Target, 3-methyl-2-oxobutanoate hydroxymethyltransferase from *Pseudomonas aeruginosa* (possibly one domain of it): GVSLEMMVAHTLAVMRGSRRACVVADLPFASYQESPRQAFRNAARLLADSGAQAVKLEGGEEMEETVDFLVRRGIPVLAHIGLMPQQVNAMGGFKAQGRDPESAERVRRDGLAMQRGGAFAVVIEGVGEPLARRLSEELAIPCIGIGASPACDGQVLVSEDLLGLSGEQVPRFVERYARLDREIDEAARRFDEDVRERRFPEARHCFDMRE
Starting binder, a 73-residue minibinder: GSSSGVSIIIIKFPRFKNPGQKNRAKRLIRQLKSRIKQLEKSGGDNPGVIRVLRILAEELQRLLDELDDDDDD

The predicted pose of the binder on its target:
Amino acid sequence: GVSLEMMVAHTLAVMRGSRRACVVADLPFASYQESPRQAFRNAARLLADSGAQAVKLEGGEEMEETVDFLVRRGIPVLAHIGLMPQQVNAMGGFKAQGRDPESAERVRRDGLAMQRGGAFAVVIEGVGEPLARRLSEELAIPCIGIGASPACDGQVLVSEDLLGLSGEQVPRFVERYARLDREIDEAARRFDEDVRERRFPEARHCFDMRE
Amino acid sequence: GSSSGVSIIIIKFPRFKNPGQKNRAKRLIRQLKSRIKQLEKSGGDNPGVIRVLRILAEELQRLLDELDDDDDD
């Protein structure tokens, strides 16, 4: 609804104030996992409809072929590795990844596969800090962290989290930089009160008749 | 996290604190520019991919340019 376009506008305003940004749209769950053709069709539509410059998908070794297919056909791909929100049930919940040697090697292989597939960068979410640091040194594409390591080449937050629109509970690695939820609530509450108490509208908000 | 619909991702590159981070950024810029040249030579129409690579390379270069006279090279 209305909130998506407002979120995009607010995000773009924040990015213009902070430097140029690459606007990336998340491919929804089940819109890309079936096949490279499914992924291409849906990614192309998403870019056309959203105005974003790139798509993000949750990927690893299994998605290397799909990423290659997309990139070769002009679709820029940001790959997401580590903790994968769309796969939370398969991962046993929102657990940090890559904190033990076996898990760390899986995430590392995933990152290398996304690089081979042609992703322009990887988002590394919710992994052990030493793993994120290692990947940031090893990969030839930018490594963008969320809940990972200050050693990553860049950092990311979802705009809803950054702006304080995600509700009360956020992951430990989220920092709110605004509380727009509270500002919206306060504005609505003050308007309701002003109407109820007949403080709004005032004469200055009204148009007089010409006499 | 965000899991459905269109989510907007805000990516920020920090300023460099040490020579290793600066050297890493230089390597990334070289890789990004090399890939742009490869795509331009292929004759394929990849303006979207090229645009994204250019945005990243330019942002990293801008951060390097903000450091006055870094002689660590």
């Amino acid at each position: 609804g209305v909130s998506l376009e407002m979120m995009v506008a607010h995000t773009l305003a924040v990015m213009r104030g902070s430097r140029r940004a690459c606007v990336v749209a998340d491919l929804p769950f089940a819109s890309y996992q079936e096949s490279p053709r499914q992924a291409f069709r849906n990614a192309a539509r998403l870019l056309a409809d959203s105005g974003a410059q790139a798509v993000k998908l949750e990927g690893g070794e299994e998605m290397e072929e799909t990423v290659d297919f997309l990139v070769r056909r002009g679709i820029p791909v940001l790959a997401h590795i580590g903790l994968m929100p769309q796969q939370v049930n398969a991962m046993g919940g929102f657990k940090a990844q890559g904190r033990d040697p076996e898990s760390a090697e899986r995430v590392r292989r995933d990152g290398l596969a996304m690089q081979r597939g042609g992703a322009f960068a990887v988002v590394i979410e919710g992994v052990g800090e030493p793993l994120a640091r290692r990947l940031s040194e090893e990969l030839a594409i930018p490594c963008i962290g969320i809940g990972a390591s200050p050693a990553c080449d860049g950092q990311v937050l979802v705009s809803e989290d950054l702006l304080g629109l995600s509700g009360e509970q956020v992951p430990r690695f989220v920092e709110r930089y605004a509380r727009l939820d509270r500002e919206i609530d306060e504005a609505a509450r003050r308007f309701d009160e002003d109407v109820r108490e007949r403080r709004f509208p005032e004469a200055r908000h009204c148009f007089d008749m010409r006499e | 996290g965000s899991s459905s619909g269109v989510s907007i991702i805000i990516i920020k590159f920090p300023r460099f604190k040490n020579p290793g981070q600066k050297n890493r950024a230089k390597r990334l810029i070289r890789q990004l520019k090399s890939r742009i040249k490869q795509l331009e030579k292929s004759g394929g129409d990849n303006p979207g991919v090229i645009r994204v690579l250019r945005i990243l390379a330019e942002e990293l270069q801008r951060l390097l340019d903000e450091l006055d006279d870094d002689d660590d090279d």

The target enzyme works in the pathway that makes pantothenate (vitamin B5). Every structure and outcome below was computed by a structural model, not measured, so treat the effects as likely but unverified.

The site is a greasy strand surface with polar edges. On the target, V24, K56, I144, V156 and L157 lie in strands, S159 in a helix, and S136 to P142, G118 and D153 around them, mostly in loops. The starting binder laid its first strand (S7 to F13) along those strands, largely through backbone hydrogen bonds. Its first helix put R24, L28, Q31 and R35 over the loops, and its second helix set V49, V52 and L56 against the target's G74, P76 and F120.

The first variant carried I8S and I10Y, both in the binder's first strand. Once they were introduced, the predicted interaction between binder and target persisted essentially unaltered, so the starting design remained the current lead. S8 kept the backbone hydrogen bonds that I8 had made with the target's S159. Y10 kept the backbone pairing with L157 and added packing on L162. The pose shifted a little, with small contacts gained and lost elsewhere. Keeping the backbone pairing probably helped both swaps pass.

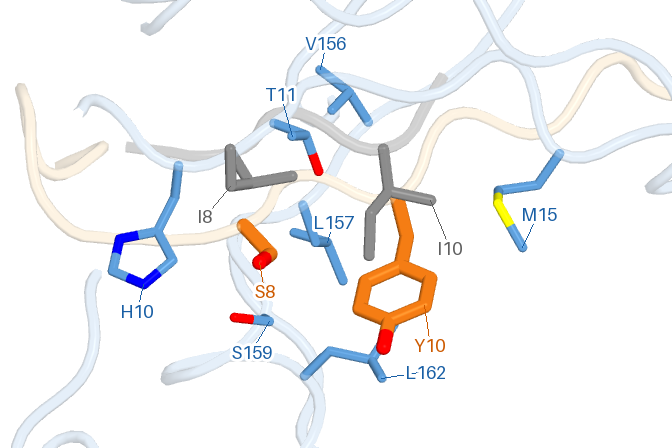
Close-up of I8S and I10Y near the target's T11, L157, S159 and L162, with the old side chains in gray, the new ones in orange and the target's residues in blue. Throughout, dashed lines are the polar contacts of just the one model drawn; the text counts only contacts that most of the models share.

Next came I10T alone. With the current lead as the baseline, it was predicted to keep affinity for the target about level, and it was not carried forward. I10 had paired backbone to backbone with the target's L157. T10 lost that listed bond and made only slight contact with V156, L157 and their neighbors, while the binder's L53 gained packing on F120. The contacts don't really explain why the loss cost so little.

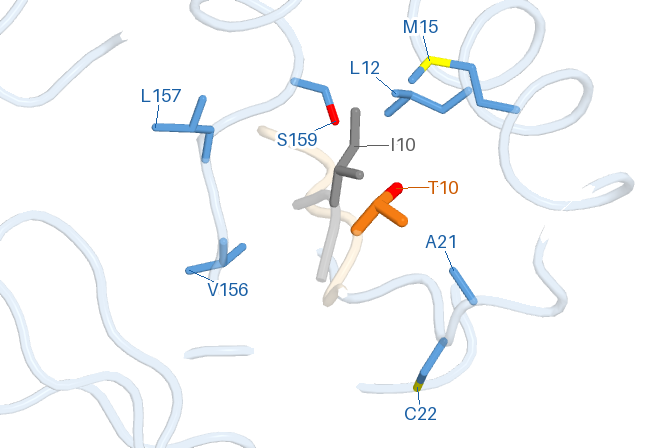
Close-up of I10T near the target's M15, V156, L157 and S159.

K12S, further along the same strand, gave a variant whose affinity was estimated to be close to that of the current lead, which stayed as it was. K12 had paired with the target's Q155 through its backbone, and S12 did the same. Since that bond doesn't depend on the side chain, the lysine's charge was probably not contributing much here.

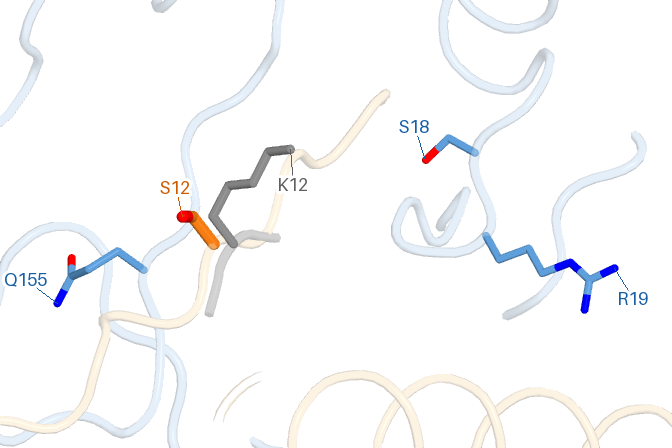
Close-up of K12S near the target's S18, R19 and Q155.

R35I moved to the binder's first helix. Applied to this binder, it was predicted to yield a much looser binder of the target, and the lead was kept. R35 had hydrogen-bonded through its side chain to the backbone of the target's G118 and packed on that residue. For I35 the model couldn't settle on a trustworthy placement. Isoleucine is greasy and can't make the arginine's hydrogen bond, which is a likely part of the cost.

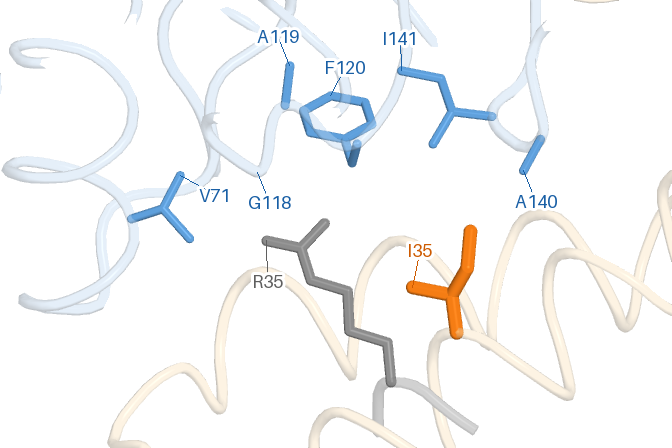
Close-up of R35I near the target's V71, G118, F120 and I141.

P14K and L28F were then tried together. Placed in the current lead, the pair was predicted to shift binding to the target unfavorably, so neither was kept. P14 had only grazed the target's D153 and G154, whereas L28 had packed on I141, P142 and D153. Neither replacement got a reliable modelled position. The larger phenylalanine may have fitted poorly, but nothing here separates its effect from the lysine's.

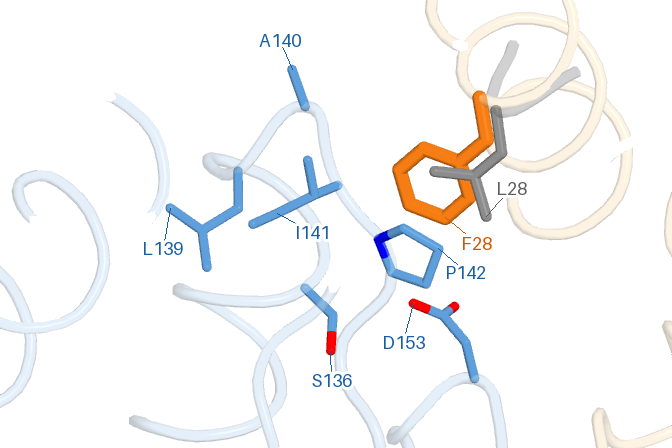
Close-up of L28F near the target's A140, I141, P142 and D153.

F13Q changed the aromatic residue at the end of the first strand. Once it was introduced, the predicted interaction between binder and target weakened greatly, and the lead stood. F13 had packed on the target's I144, D153 and G154. Q13 had no dependable placement. Trading a large aromatic ring for a polar side chain probably gave up greasy contact with I144.

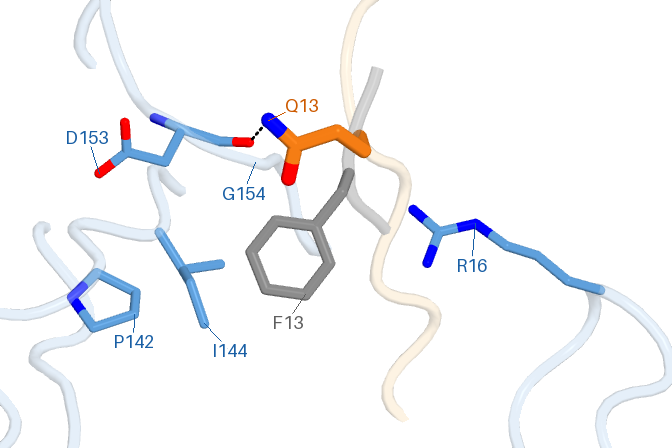
Close-up of F13Q near the target's P142, I144, D153 and G154.

R35I came back, this time with E66D in the second helix. Against the current lead as the baseline, the pair was predicted to lower affinity for the target by a large margin, and it was dropped. E66 had no steady contact with the target, while R35 still held the backbone of G118. The model was unsure of the new pose. R35I alone had already been predicted to do similar harm, so E66D need not have added anything.

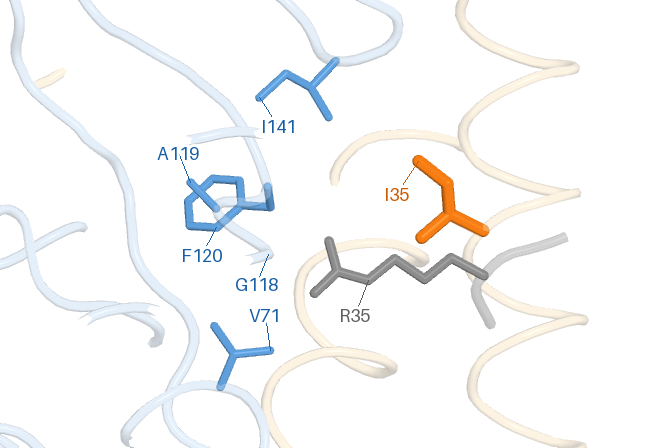
Close-up of R35I near the target's V71, G118, F120 and I141.

R24D reversed a charge in the first helix. The variant's affinity for the target was estimated to be far lower than that of the current lead, which was retained. R24 had formed a salt bridge with the target's D153, and its side chain had hydrogen-bonded to the backbone of S136, L139 and I141. D24 had no clear modelled position. An aspartate would put negative charge near D153's own, so repulsion is a reasonable inference.

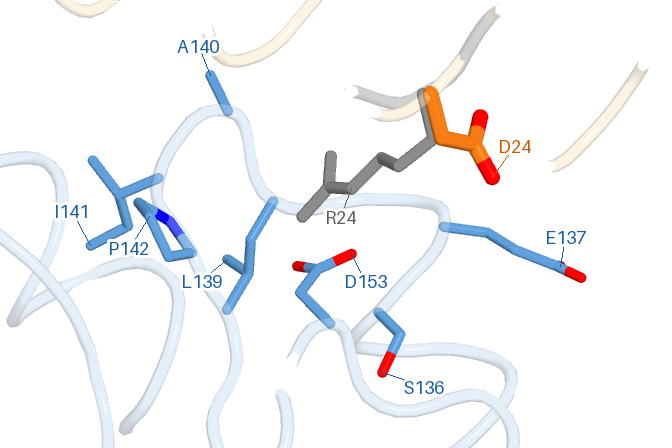
Close-up of R24D near the target's S136, L139, I141 and D153.

R35G was combined with E59V. Applied to this binder, they were predicted to yield a much looser binder of the target, and neither was kept. R35 had its hydrogen bond to the backbone of G118, and E59 had only brushed the target's R20. The variant's interface could not be placed with confidence. Glycine has no side chain to replace the arginine's bond, though E59V may also have contributed.

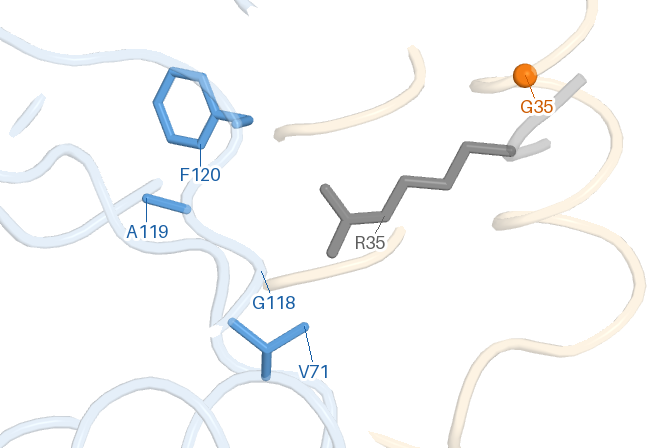
Close-up of R35G near the target's V71, G118 and F120, with the variant laid onto the earlier design's pose.

R24L took away the charge at position 24 without reversing it. Placed in the current lead, it was predicted to shift binding to the target very unfavorably, so R24 stayed. The arginine's salt bridge with D153 and its bonds to the backbone of S136, L139 and I141 had no visible replacement, as L24 was not reliably placed. An uncharged, greasy leucine can't supply either kind of contact, which suggests that losing the positive charge was damaging even without repulsion.

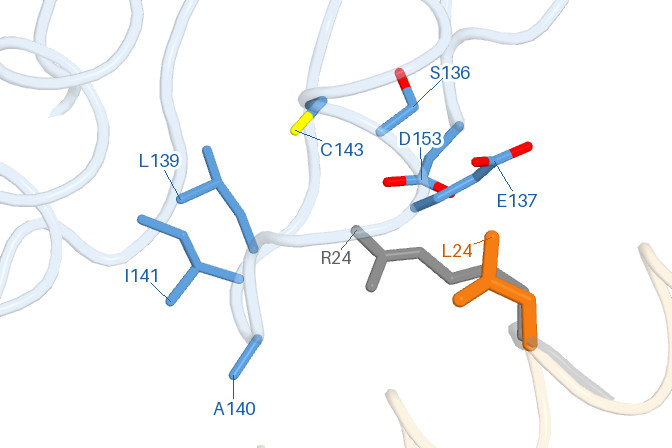
Close-up of R24L near the target's S136, L139, I141 and D153, with the variant laid onto the earlier design's pose.

S7N sat at the start of the first strand. Once it was introduced, the predicted interaction between binder and target strengthened, and S7N was carried forward in a new current lead. S7 had merely packed on the target's D26. N7 paired with D26 backbone to backbone and also packed on V158. The extra hydrogen bond and the larger side chain are the likely reasons.

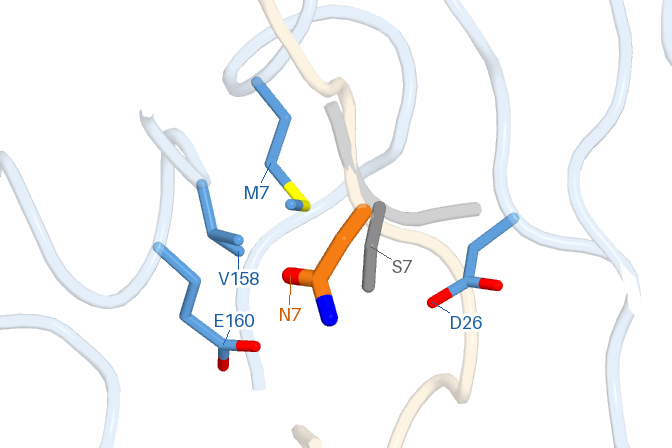
Close-up of S7N near the target's M7, D26, V158 and E160.

I8G was tested in that N7 background. With the new lead as the baseline, it was predicted to lower affinity for the target, and I8 was kept. I8 now packed on the target's V8, T11 and A25 as well as bonding to S159 through its backbone. G8 kept the backbone bonds but lost the packing, and a gain by the binder's N46 at G74 didn't make up for it. The missing greasy side chain is the probable cause.

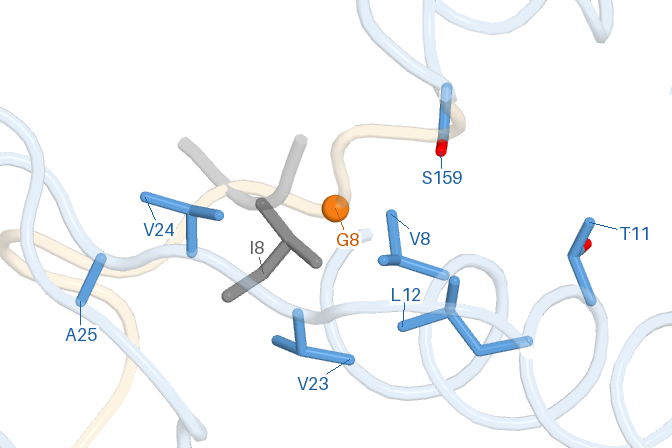
Close-up of I8G near the target's V8, T11, A25 and S159.

S3A and L32P went in together. The variant's affinity for the target was estimated to be far lower than that of the current lead, and both were dropped. S3 had no steady target contact before or after, and L32 had only grazed P142, a touch that P32 lost. The binder's K12 also lost a hydrogen bond to S18. Proline tends to disrupt helices, and L32 sits within one, so damage to the binder's own fold is plausible, though the two mutations weren't separated.

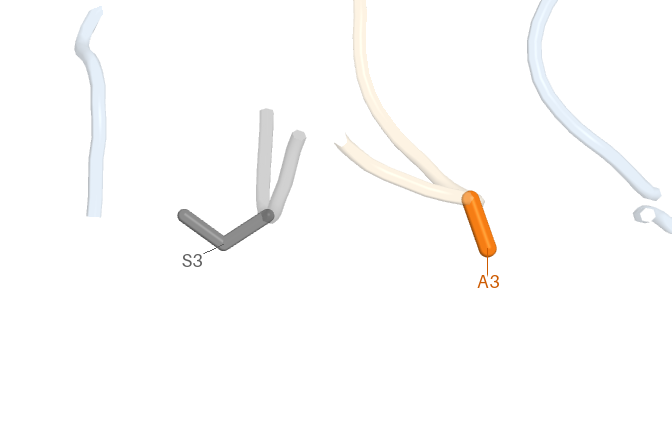
Close-up of S3A, with the old binder laid onto the new pose and no target residue close enough to be drawn.

S4I was paired with I8G. Applied to this binder, they were predicted to yield a looser binder of the target, leaving the lead in place. Residue 4 had no steady target contact with either side chain. G8 again kept its backbone bonds to S159 and lost the packing on V8, T11 and A25, and R35 lost its packing on G118. This matches I8G alone, so S4I offered no evident rescue.

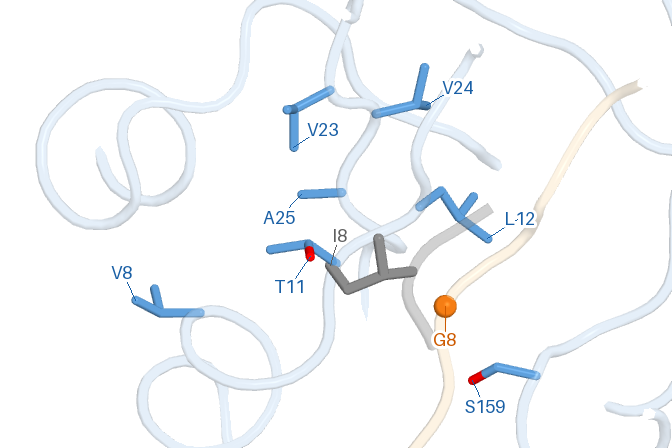
Close-up of I8G near the target's V8, T11, A25 and S159.

G1H and I9W followed. Placed in the current lead, they were predicted to shift binding to the target unfavorably, so I9 and G1 remained. Residue 1 made no steady contact either way. W9 kept the backbone pairing with V24 and the packing on V24, D26, K56 and V156, then added I146, L157, V158 and a hydrogen bond to D26. The listed contacts therefore don't explain the loss.

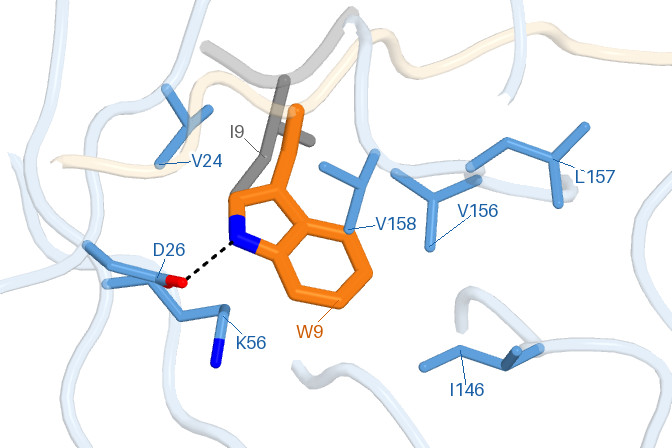
Close-up of I9W near the target's V24, K56, I146, V156 and V158.

I8T was combined with L53I. Once they were introduced, the predicted interaction between binder and target weakened, and neither was adopted. T8 kept the backbone bonds to S159 and added another hydrogen bond to it, but lost the packing on V8, T11 and A25. I53 brushed F120 just as L53 had, while R24 lost its packing on D153. Threonine is smaller and more polar than isoleucine, which probably suited that greasy pocket less well.

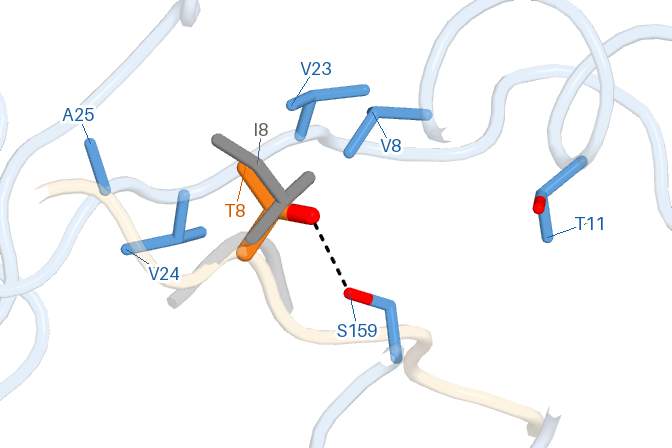
Close-up of I8T near the target's V8, T11, A25 and S159.

F13H tried a different ring at position 13. Against the current lead as the baseline, it was predicted to lower affinity for the target greatly, and F13 stayed. The phenylalanine's packing on I144, D153 and G154 had no confident counterpart from H13. Histidine is aromatic but more polar, so aromaticity alone was apparently not enough beside I144.

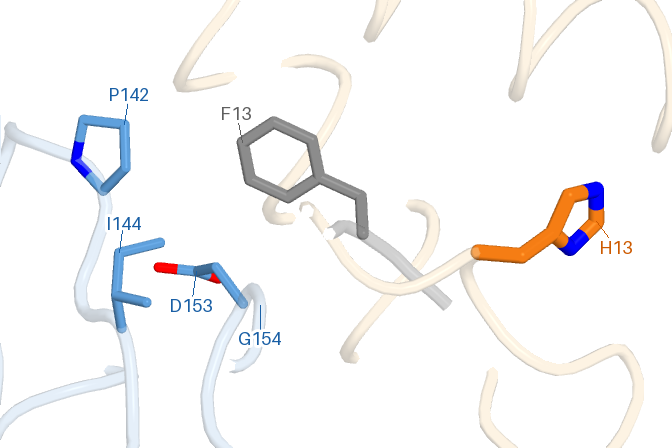
Close-up of F13H near the target's P142, I144, D153 and G154, with the variant laid onto the earlier design's pose.

P14Q and I55F were introduced together. The variant's affinity for the target was estimated to be higher than that of the current lead, and both mutations were carried forward. P14 had barely met D153 and G154. Q14 paired with D153 through its backbone, hydrogen-bonded through its side chain to the backbone of P150 and C152, and packed on D153, G154 and Q155. In the second helix, I55 had only skimmed A21, C22 and Q53, whereas F55 packed on R20, A21 and C22. Some contacts by K12, F13 and L28 were lost. Polar reach at 14 and a larger ring at 55 both fit the gain, but their shares are unknown.

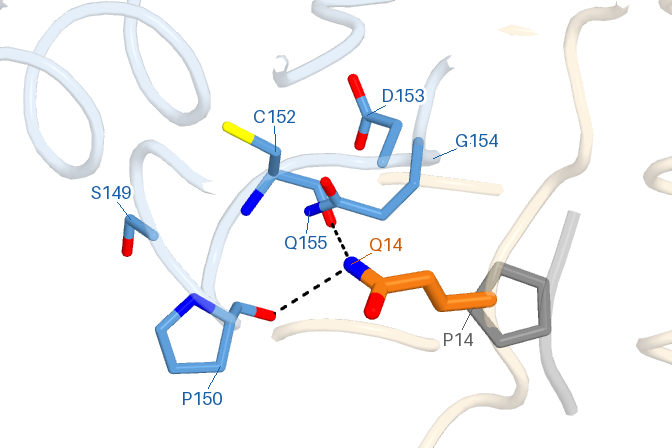
Close-up of P14Q near the target's P150, C152, D153 and Q155.

The overall best is therefore the starting design plus S7N, P14Q and I55F, predicted to bind far better than the start: GSSSGVNIIIIKFQRFKNPGQKNRAKRLIRQLKSRIKQLEKSGGDNPGVIRVLRFLAEELQRLLDELDDDDDD

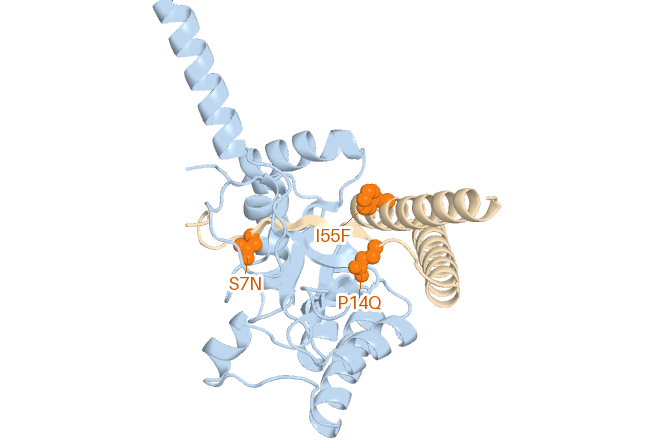
The whole final complex, with the target in pale blue, the binder in pale orange and the side chains that differ from the start as orange spheres.

So what does this target want from a binder? The predictions favor a first strand that pairs with the target's strands through its backbone and keeps greasy side chains where they pack. F13 should stay phenylalanine on present evidence, since both polar replacements were predicted to be very costly. In the N7 background, I8 looks best left large and greasy: glycine alone was worse, and threonine was worse alongside L53I. Serine there was neutral in the original background, but it came with I10Y. Positions 10 and 12 look more forgiving. I9 is the safer choice at 9, though tryptophan was tested only with G1H.

At the strand's edges, N7 is favored for its pairing with D26, and Q14 for its bonds around P150 to D153, with the caveat that Q14 arrived together with F55. In the first helix, R24 needs its positive charge for D153, and R35 needs a side chain that can hydrogen-bond to the backbone of G118. Avoid acidic or greasy replacements at 24, and isoleucine at 35; glycine at 35 also looks poor, though it was tested only with E59V. Proline at 32 is a risk, if not an isolated one, and L28F remains doubtful because it came with P14K.

In the second helix, V49, V52 and L56 give greasy cover to G74, P76 and F120, while F55 covers A21 and C22. The target's R19 and R20 favor acidic neighbors: the final model has E58 in a salt bridge with R20, while the binder's R62 sits close to both arginines with the same charge. That makes R62 a sensible position to examine next, though no change there was tested.